The target is the nitrogenase-stabilizing/protective protein NifW from Rhodospirillum centenum.

Target sequence (residues named without a prefix): MRLIDTLMRLSAAEEFFEVLAVPYDPAVLRVARLHILRRMGERLSGTDLAALPDGAVRALARSALEAAYAEFTRTRPIDARVFQVLKTARHPRGRSFVPLSSLRR

Starting antibody Fv (heavy chain H: and light chain L:, each numbered sequentially): VH: QVQLQESGPGLVKPSQTLSLTCSFSGFSLSTSSGGFGWIRQPSGKGLEWLAYIDSRDFKDYNPSLKSRLTISKDTSKNQVSLKITSVTAADTAVYFCARVFFFIIFYWGQGTLVTVSS VL: DIQMTQSTSSLSASVGDRVTITCRASQRIGNFLAWYQQKPGKAVKLLIYYASNLASGVPSRFSGSGSGTDYTLTISSLQQEDFATYFCQQLYSDPWTFGQGTKLEIK

The two are predicted to dock like this:
């Protein structure tokens, strides 16, 4: 099965991180998981991944996921709307903000 | 072939709890990735997303309804369920279950009508 | 909430026509948009995901385009089986919201 087909069958944030071999802090995913995945998708939206071989798909998807995740572990003021006041898990999408200090697992 | 089928009470009295079940064939919850959702369509109105549950049991709810909604999975029965507490006439709708991958609704059920009436 | 607007609620067309259905979001949605087809008595069917990707088993006469806030579904040569209601959905922000639908009727 091609990698793009595998990625399009996933639903949980953890699955994307695991398939792409990207380390993560579960506490960050608890509050930001859906927004991280949307930012990943935005970073990939200009690329026809289905036309690429698996190696290229993996590199681009991994890079996009890493960059999206980093937005929530090393927050900058210039992206103020993703840095809104921290919200409960009830509002995980696009509104959550997690402290910059993340840990390796 | 993937198929989803909603099952519900048809008629529910105000203030009671509405319980819906989605049964499916063509895949198994215990061996498959993918998430599930519930959508409703009140008569003469647009579609409204209600709840989502992913493959790792993360649950997300429409914020305007969150206090009244509970979504759950039962892998042994190959079923997903939704409960809506304290129903009113505004909850009268056709209810759809859905199979979701990376936020996309790939498969919808046929829909089941639930009427809330005295 | 992101509002999804389909400005046309009903369209009349003939078999063979080229049909375009539009959908506008109240803010940018990063191409996180899907199109669905609904027929009475049938399960709703996914047509297009992420704005332009054709879903498996959907005829190639269907296509999606657009970006930012403006998106379109195009049927290049309408067939008898294409008379249905079409609606868009944004997948960008909670709650996931739908357009109100465009009913495509036989002329």
């Amino acid at each position: 099965m091609r990698l793009i087909d595998t990625l399009m069958r996933l639903s949980a944030a953890e699955e994307f991180f695991e398939v792409l071999a990207v380390p993560y802090d579960p506490a960050v995913l608890r509050v930001a998981r859906l927004h991280i995945l949307r930012r990943m998708g935005e970073r990939l939206s200009g690329t026809d991944l289905a036309a690429l071989p698996d190696g290229a798909v993996r590199a681009l998807a991994r890079s996009a996921l890493e960059a999206a995740y980093a937005e929530f572990t090393r927050t900058r003021p210039i992206d103020a709307r993703v840095f809104q006041v921290l919200k409960t898990a009830r509002h995980p999408r696009g509104r959550s903000f997690v402290p910059l200090s993340s840990l390796r697992r | 072939q993937v198929q989803l089928q909603e099952s519900g009470p048809g008629l529910v009295k105000p203030s009671q709890t509405l319980s819906l079940t989605c049964s499916f064939s063509g895949f198994s919850l215990s061996t498959s990735s993918g998430g599930f959702g519930w959508i409703r369509q009140p008569s003469g109105k647009g579609l409204e997303w209600l709840a989502y549950i992913d493959s790792r049991d993360f649950k997300d709810y429409n914020p305007s309804l969150k206090s009244r909604l509970t979504i759950s999975k039962d892998t042994s029965k190959n079923q997903v369920s939704l409960k809506i507490t304290s129903v009113t006439a505004a909850d009268t709708a056709v209810y759809f279950c859905a199979r979701v991958f990376f936020f996309i609704i790939f498969y919808w059920g046929q829909g089941t009508l639930v009427t809330v009436s005295s | 909430d992101i509002q999804m607007t389909q400005s046309t609620s009903s369209l009349s067309a003939s078999v063979g026509d080229r049909v375009t259905i539009t959908c506008r979001a109240s803010q940018r949605i990063g191409n996180f948009l899907a199109w669905y087809q609904q027929k009475p008595g049938k399960a709703v069917k996914l047509l297009i995901y992420y704005a332009s990707n054709l879903a498996s088993g959907v005829p190639s006469r269907f296509s999606g385009s657009g970006s930012g806030t403006d998106y379109t579904l195009t049927i290049s040569s309408l067939q008898q089986e294409d008379f249905a209601t079409y609606f868009c959905q944004q997948l960008y922000s909670d709650p996931w919201t739908f357009g109100q639908g465009t009913k495509l009727e036989i002329k």

All structures and changes in binding described here were predicted, not measured.

After L:Y92N, the binder was predicted to bind slightly tighter. In CDR-L3, L:Tyr92 had packed against Glu42 and hydrogen-bonded to it, while its backbone bonded to Arg38. The smaller asparagine only grazed Arg38, but L:Asp94 gained a salt bridge to that arginine and L:Tyr50 settled against Gly41 and Ser45. These neighboring gains may have outweighed the direct losses. This mutant became the parent sequence.

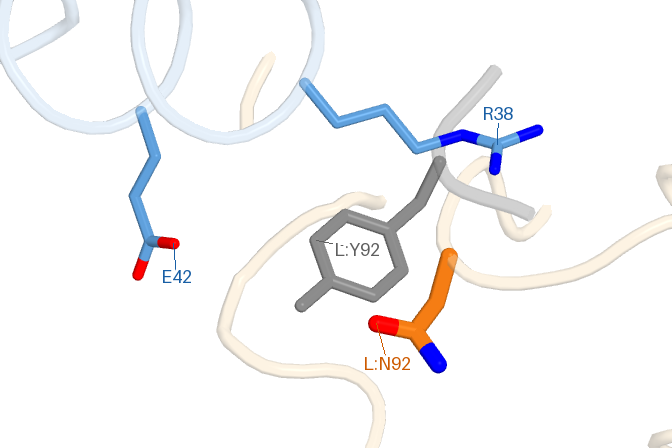
L:Y92N beside target Arg38 and Glu42, with the old side chain gray, the new one orange and target residues blue. Throughout, dashed lines are the polar contacts of just the one model drawn; the discussion ignores those that don't recur across predictions.

H:F101Y, within CDR-H3, had a neutral influence on computed binding. Tyrosine lay against Met8 and Arg9 just as phenylalanine had, and its added hydroxyl found no partner on the target. The ring seemed to do the same job either way, and the parent sequence was kept.

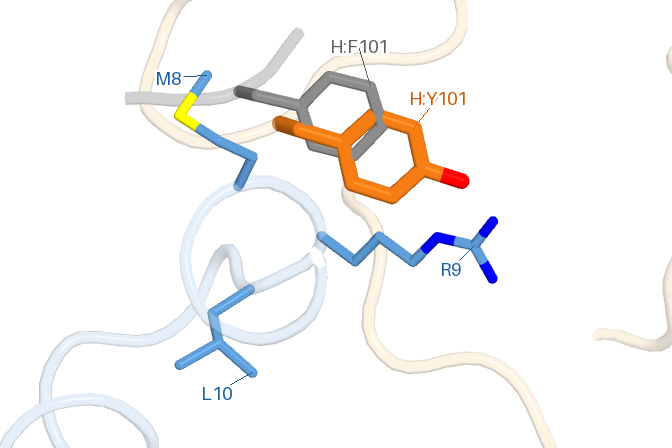
H:F101Y with target Met8, Arg9 and Leu10.

The L:F32D change hurt predicted binding. L:Phe32 in CDR-L1 had rested on Arg38 and Glu42. Aspartate formed salt bridges with Arg38 and Arg39, but brought its negative charge close to Glu42, and L:Asp94 lost its own bridge to Arg38. On this patch of mixed charge, the new ion pairs apparently did not repay those costs and the loss of the ring. The mutation was dropped.

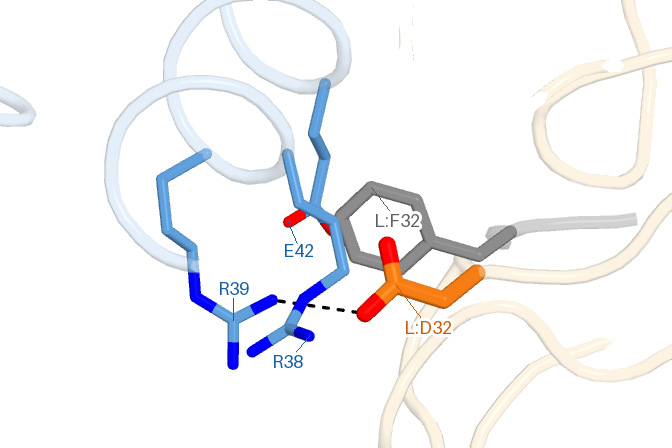
L:F32D with target Arg38, Arg39 and Glu42.

When edited by H:R56Y/L:L91E/L:N92Y, the binder was expected to bind much less strongly. H:Arg56 in CDR-H2 had touched Ala12 and paired with Glu18, while the backbone of L:Leu91 bonded to Arg38, which L:Asn92 only brushed. The mutant could not be placed reliably on the target. Losing the Glu18 salt bridge was one plausible cause, though it could not be separated from the light-chain changes. The parent sequence stood.

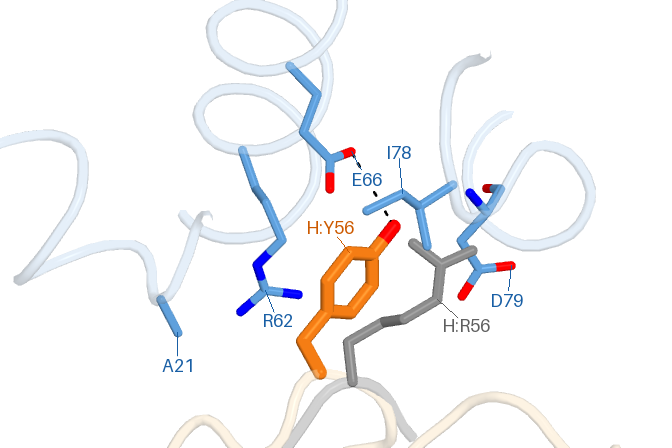
H:R56Y, with the parent overlaid on the mutant pose, and target Ala21, Arg62, Glu66, Ile78 and Asp79.

Introducing H:F58D greatly decreased the modelled affinity. H:Phe58 in CDR-H2 had packed against Arg33 and Leu34, and with aspartate no dependable complex emerged. An acid near Arg33 might look attractive, but the result suggested that this site needed a broad surface to cover the leucine and the arginine's aliphatic stem. Phenylalanine was retained.

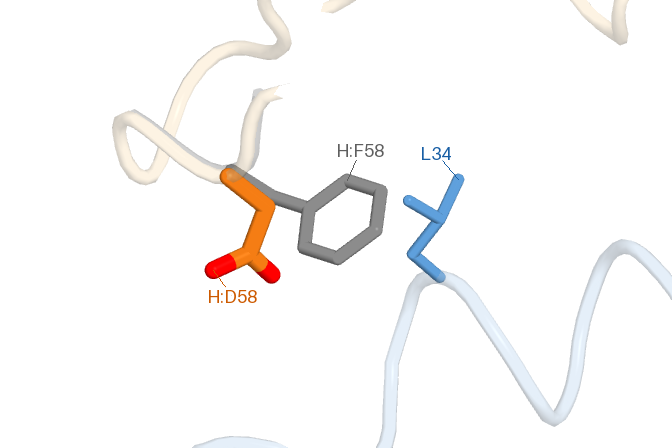
H:F58D and target Leu34, with the parent overlaid on the mutant pose.

After H:G34D/H:R56V/H:F58L/H:F101Q, the binder was predicted to bind far more loosely. In the parent sequence, H:Gly34 had shared a main-chain hydrogen bond with Arg9, H:Arg56 had paired with Glu18, H:Phe58 had covered Arg33 and Leu34, and H:Phe101 had covered Met8 and Arg9. All three heavy-chain loops were altered at once, and the resulting pose was too uncertain to implicate any one mutation. None was kept.

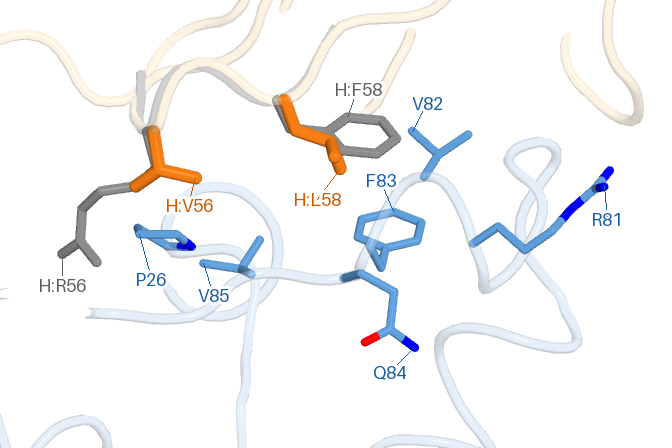
H:R56V/H:F58L, with the parent overlaid on the mutant pose, and target Pro26 and Arg81 through Val85.

H:L29S/H:F58Y/H:F103M, within the heavy-chain loops, made little difference to computed binding. Position H:29 had no stable contact before or after, and H:Tyr58 preserved the packing on Arg33 and Leu34. In CDR-H3, H:Met103 still met Leu34 and Arg38 but lacked phenylalanine's contact with Leu37. Largely conserved packing fitted the neutral result, and the parent sequence stayed.

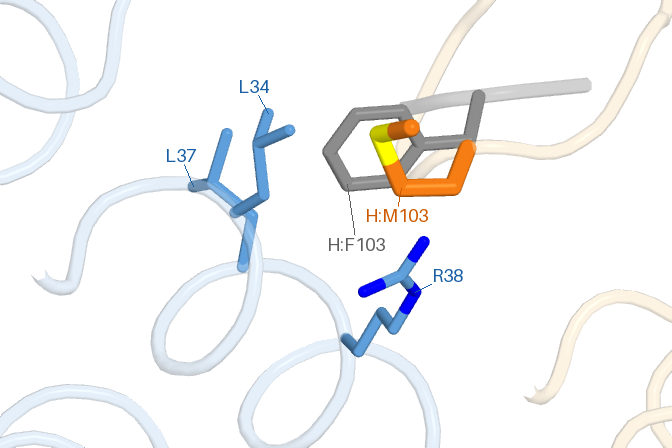
H:F103M with target Leu34, Leu37 and Arg38.

The H:S33Y/H:F102W/L:Y50H/L:N53Q change was neutral for predicted binding. H:Tyr33 kept the backbone bonds to Ser11 but traded serine's hydrogen bond to Glu15 for packing. H:Trp102 covered Phe16, Met40 and Gly41 as phenylalanine had, reached Met8, and bonded to the backbones of Leu10 and Leu37. In CDR-L2, however, L:His50 gave up the packing on Gly41 and Ser45, and L:Gln53 lost the bond to Ser45. Gains and losses may have cancelled, and the set was not adopted.

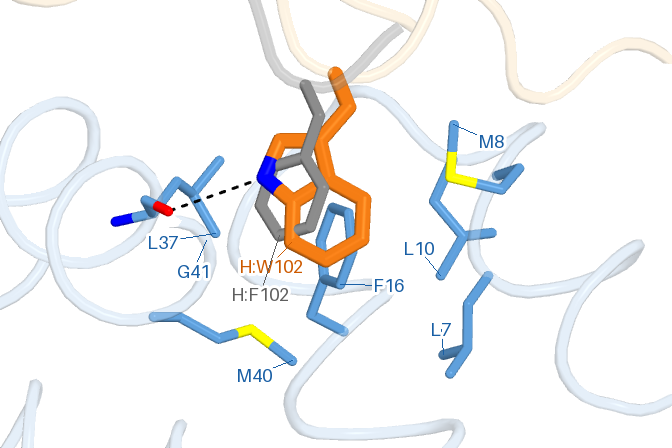
H:F102W with target Met8, Leu10, Phe16, Leu37, Met40 and Gly41.

When edited by H:F103I, the binder was expected to bind much more strongly. Isoleucine kept the contacts with Leu37 and Arg38 and released Leu34. Elsewhere, H:Phe102 and L:Tyr49 reached Met8, and H:Asp54 formed a salt bridge with Arg33. A compact hydrophobic side chain may have let the surrounding loops sit better against the target, since the residue itself gained no partner. This mutant became the parent sequence.

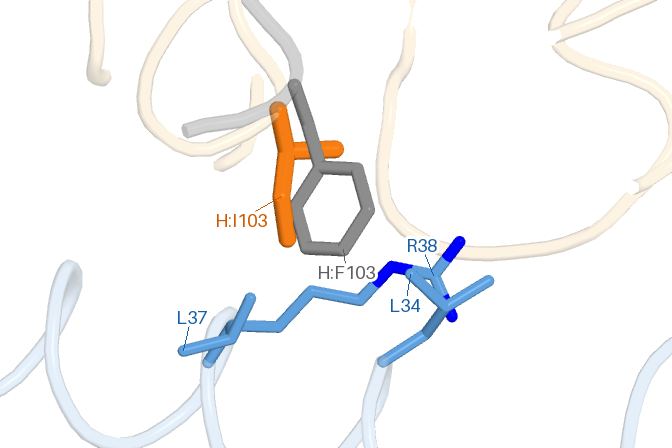
H:F103I and target Leu34, Leu37 and Arg38, with the parent overlaid on the mutant pose.

Introducing H:F58Y sharply decreased the modelled affinity. Tyrosine still lay on Arg33 and Leu34 and also touched Arg105, but the binder shifted. H:Ser33 lost its backbone bonds to Ser11, H:Asp54 lost the bridge to Arg33, and H:Lys66 came near the like-charged Arg105. Because tyrosine had been tolerated earlier alongside H:Met103, the cost of its hydroxyl probably depended on the surrounding sequence. It was not kept here.

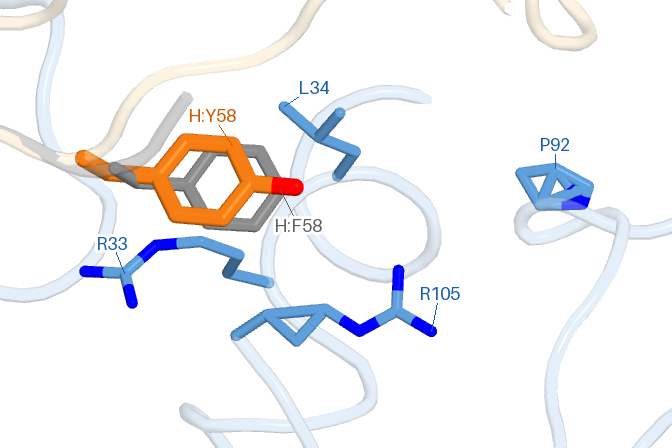
H:F58Y with target Arg33, Leu34, Pro92 and Arg105.

After H:L29S/H:F101Y/H:F102L/H:I103M, the binder was predicted to bind tighter. The pose moved, and where H:Phe101 had touched Met8 and Arg9, H:Tyr101 packed against Leu7, Met8 and Phe16 and hydrogen-bonded to the Leu7 backbone. H:Leu102 kept Phe16, Leu37 and Gly41 but let go of Met8, Leu10 and Met40. H:Met103 added Leu34 to Leu37 and Arg38, while H:Ser29 still had no lasting contact. L:Asn31 and L:Tyr50 also gained bonds to Glu42, as H:Ser33 lost several contacts.

Since H:F101Y alone had been neutral, its smaller neighbors may have made room for a new fit, although no single mutation could be credited. All four passed into the parent sequence.

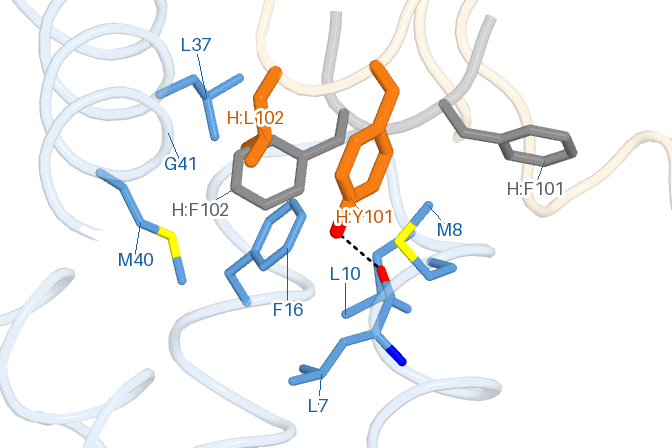
H:F101Y/H:F102L with target Leu7, Met8, Phe16, Leu37 and Gly41.

H:D60L/H:M103W/L:F32K, within the binding region, strongly disfavored computed binding. H:Asp60 had touched Leu34, H:Met103 had fitted against Leu34, Leu37 and Arg38, and L:Phe32 had covered Arg38, Arg39 and Glu42. No trustworthy pose remained. Tryptophan may have been too bulky, or lysine repelled by the arginines, but neither was tested alone. The mutant was discarded.

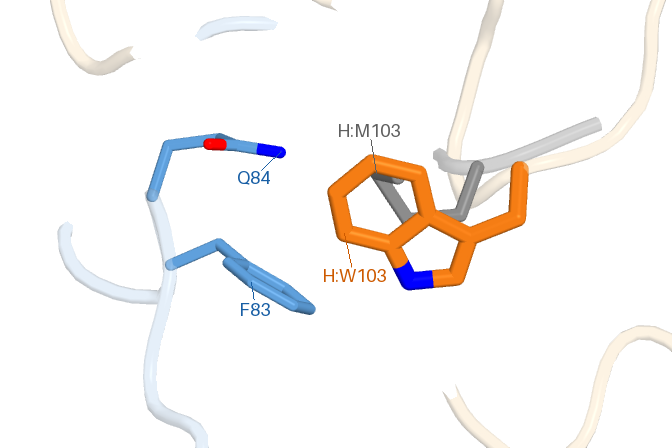
H:M103W and target Phe83 and Gln84, with the parent overlaid on the mutant pose.

The H:F58Y/H:I105L/L:F32D change helped predicted binding slightly. H:Tyr58 kept the packing on Arg33 and Leu34, and neither residue at H:105 held a stable contact. L:Asp32 exchanged the ring's packing for a salt bridge with Arg39, though it again sat near Glu42. L:Tyr50 moved its hydrogen bond from the backbone of Glu42 to that of Arg38, and L:Asn53 engaged Ser45. Two mutations that had each been harmful in earlier backgrounds were thus accommodated, and this mutant became the parent sequence.

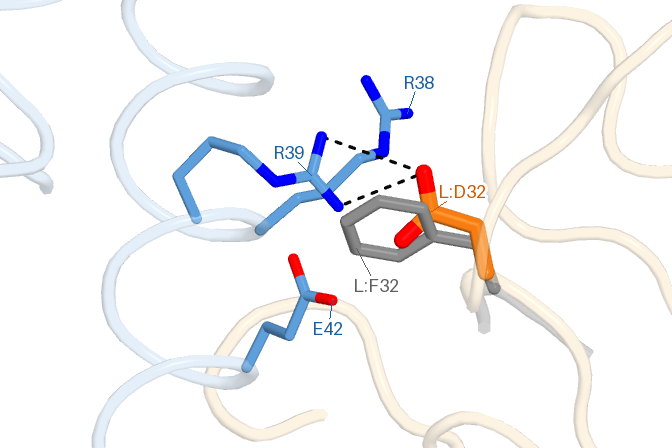
L:F32D beside target Arg38, Arg39 and Glu42.

When edited by L:D32Q, the binder was expected to bind less strongly. Glutamine removed the like-charge pairing with Glu42 and hydrogen-bonded to both Arg38 and Glu42, but it sacrificed the salt bridge to Arg39. The bonds from L:Asn31 to Glu42 and from H:Tyr101 to Leu7 also disappeared. In this background the ion pair seemed worth more than neutral hydrogen bonds, and aspartate stayed.

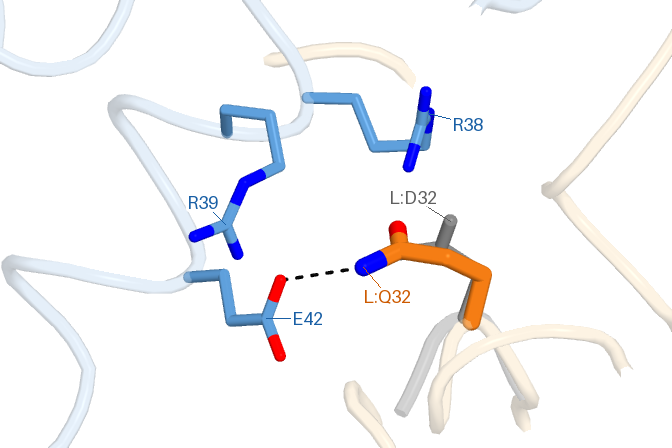
L:D32Q and target Arg38, Arg39 and Glu42, with the parent overlaid on the mutant pose.

Introducing H:D54S greatly decreased the modelled affinity. H:Asp54 in CDR-H2 had rested against Ser11 and Ala12, and the serine mutant had no reliable placement. Those modest contacts did not explain so large an effect. The aspartate may have helped to shape its loop or to attract Arg33, its partner in some other models. It was retained.

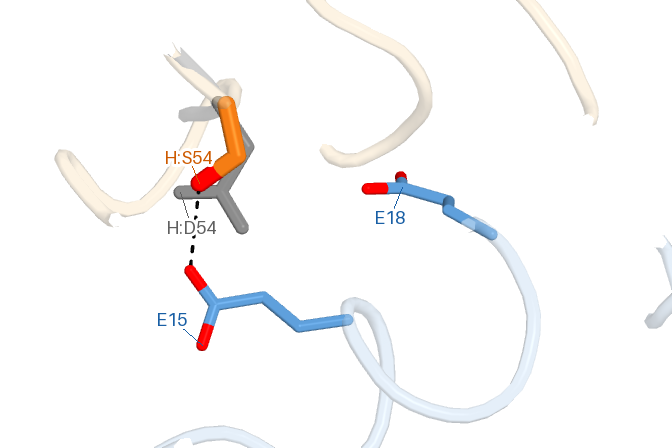
H:D54S and target Glu15 and Glu18, with the parent overlaid on the mutant pose.

After H:Y58F, the binder was predicted to bind as before. Both rings packed against Arg33 and Leu34, so the hydroxyl appeared dispensable here. This reversion also suggested that the earlier slight gain had come from H:I105L, L:F32D or both. The parent sequence kept its tyrosine.

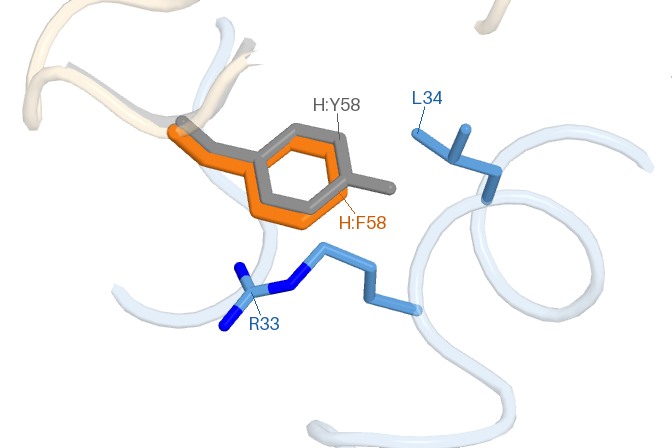
H:Y58F with target Arg33 and Leu34.

H:R99L/H:Y101M/L:N92Y, within the two CDR3 loops, strongly disfavored computed binding. H:Arg99 had hydrogen-bonded to the Met8 backbone, whereas leucine made no lasting contact. H:Met101 touched only Met8, losing tyrosine's bond to Leu7 and its packing on Leu7 and Phe16. L:Tyr92 engaged Arg38 more fully than asparagine had and reached Asp79 and Val82, but H:Leu102 came away from Leu37 and Gly41. The loosening of CDR-H3 probably outweighed the new contacts, and the set was rejected.

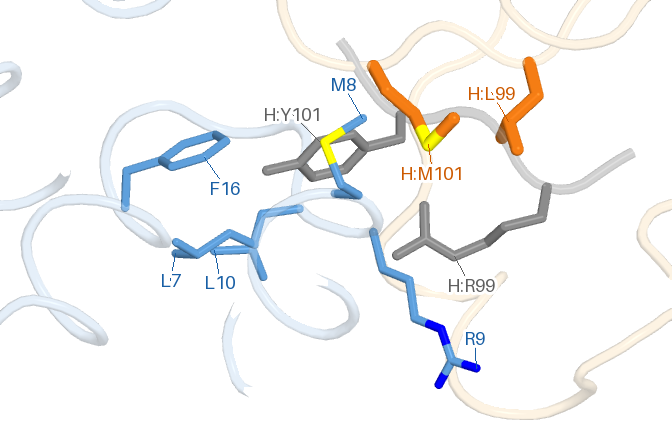
H:R99L/H:Y101M with target Leu7, Met8, Arg9, Leu10 and Phe16.

The H:G35S/H:R99D/H:Y101M/L:Y50L change hurt predicted binding severely. Each original residue had made a hydrogen bond: H:Gly35 through its backbone to Ser11, and H:Arg99, H:Tyr101 and L:Tyr50 to the backbones of Met8, Leu7 and Arg38, respectively. Methionine and leucine could not supply the tyrosine hydroxyls, and aspartate reversed the charge at H:99. With no credible pose, the individual costs remained unknown, and the parent sequence was unchanged.

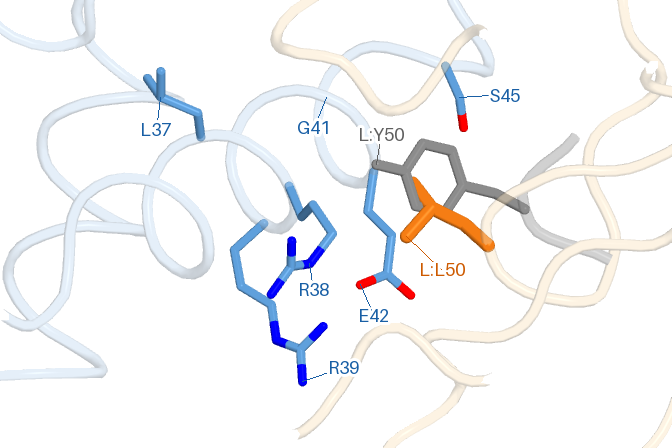
L:Y50L with target Leu37, Arg38, Arg39, Gly41, Glu42 and Ser45.

The best design overall was the one produced by H:F58Y/H:I105L/L:F32D. It differed from the starting antibody by H:L29S/H:F58Y/H:F101Y/H:F102L/H:F103M/H:I105L and L:F32D/L:Y92N, and it was predicted to bind far better, with a confidently modelled interface.

Final sequence: VH: QVQLQESGPGLVKPSQTLSLTCSFSGFSSSTSSGGFGWIRQPSGKGLEWLAYIDSRDYKDYNPSLKSRLTISKDTSKNQVSLKITSVTAADTAVYFCARVYLMILFYWGQGTLVTVSS VL: DIQMTQSTSSLSASVGDRVTITCRASQRIGNDLAWYQQKPGKAVKLLIYYASNLASGVPSRFSGSGSGTDYTLTISSLQQEDFATYFCQQLNSDPWTFGQGTKLEIK

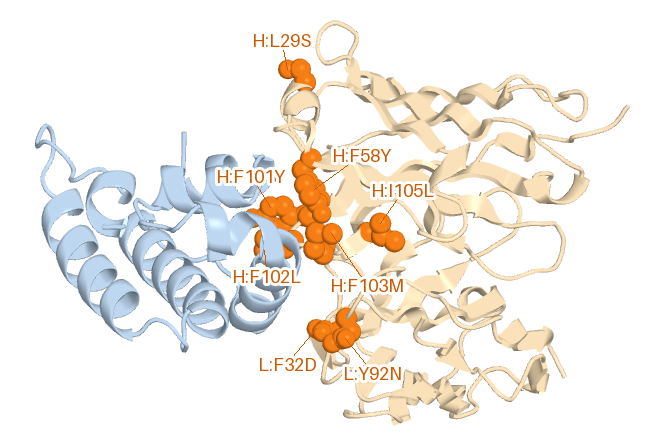
The final complex, with the target pale blue, the binder pale orange and side chains that differ from the start as orange spheres.

Against NifW, the predictions favored a CDR-H3 that covered the nonpolar surface formed by Leu7, Met8, Phe16, Leu34 and Leu37. The preferred combination was tyrosine at H:101, leucine at H:102 and methionine at H:103, with H:Tyr101 and H:Arg99 bonding to the target backbone. Isoleucine in place of phenylalanine at H:103 gave the clearest gain from a single mutation, pointing to a medium-sized aliphatic residue there. Beside this core, the favored designs kept an aromatic ring at H:58 over Arg33 and Leu34, aspartate at H:54, arginine at H:56 facing Glu18, and hydrogen bonds to Ser11 from H:Ser33, H:Gly35 and H:Ser55.

On the light chain, the predictions favored polar partners for the helix running from Arg38 to Ser45: L:Asp94 at Arg38, L:Asn31 at Glu42, L:Tyr50 and L:Asn53 at Ser45, and, by a slight margin, asparagine over tyrosine at L:92. They disfavored aspartate at H:58, serine at H:54, and combinations that removed H:Arg56 or H:Arg99 or paired tryptophan at H:103 with lysine at L:32. Aspartate at L:32 and tyrosine at H:58 were acceptable only in some backgrounds, so each had to be judged together with the rest of the binding site.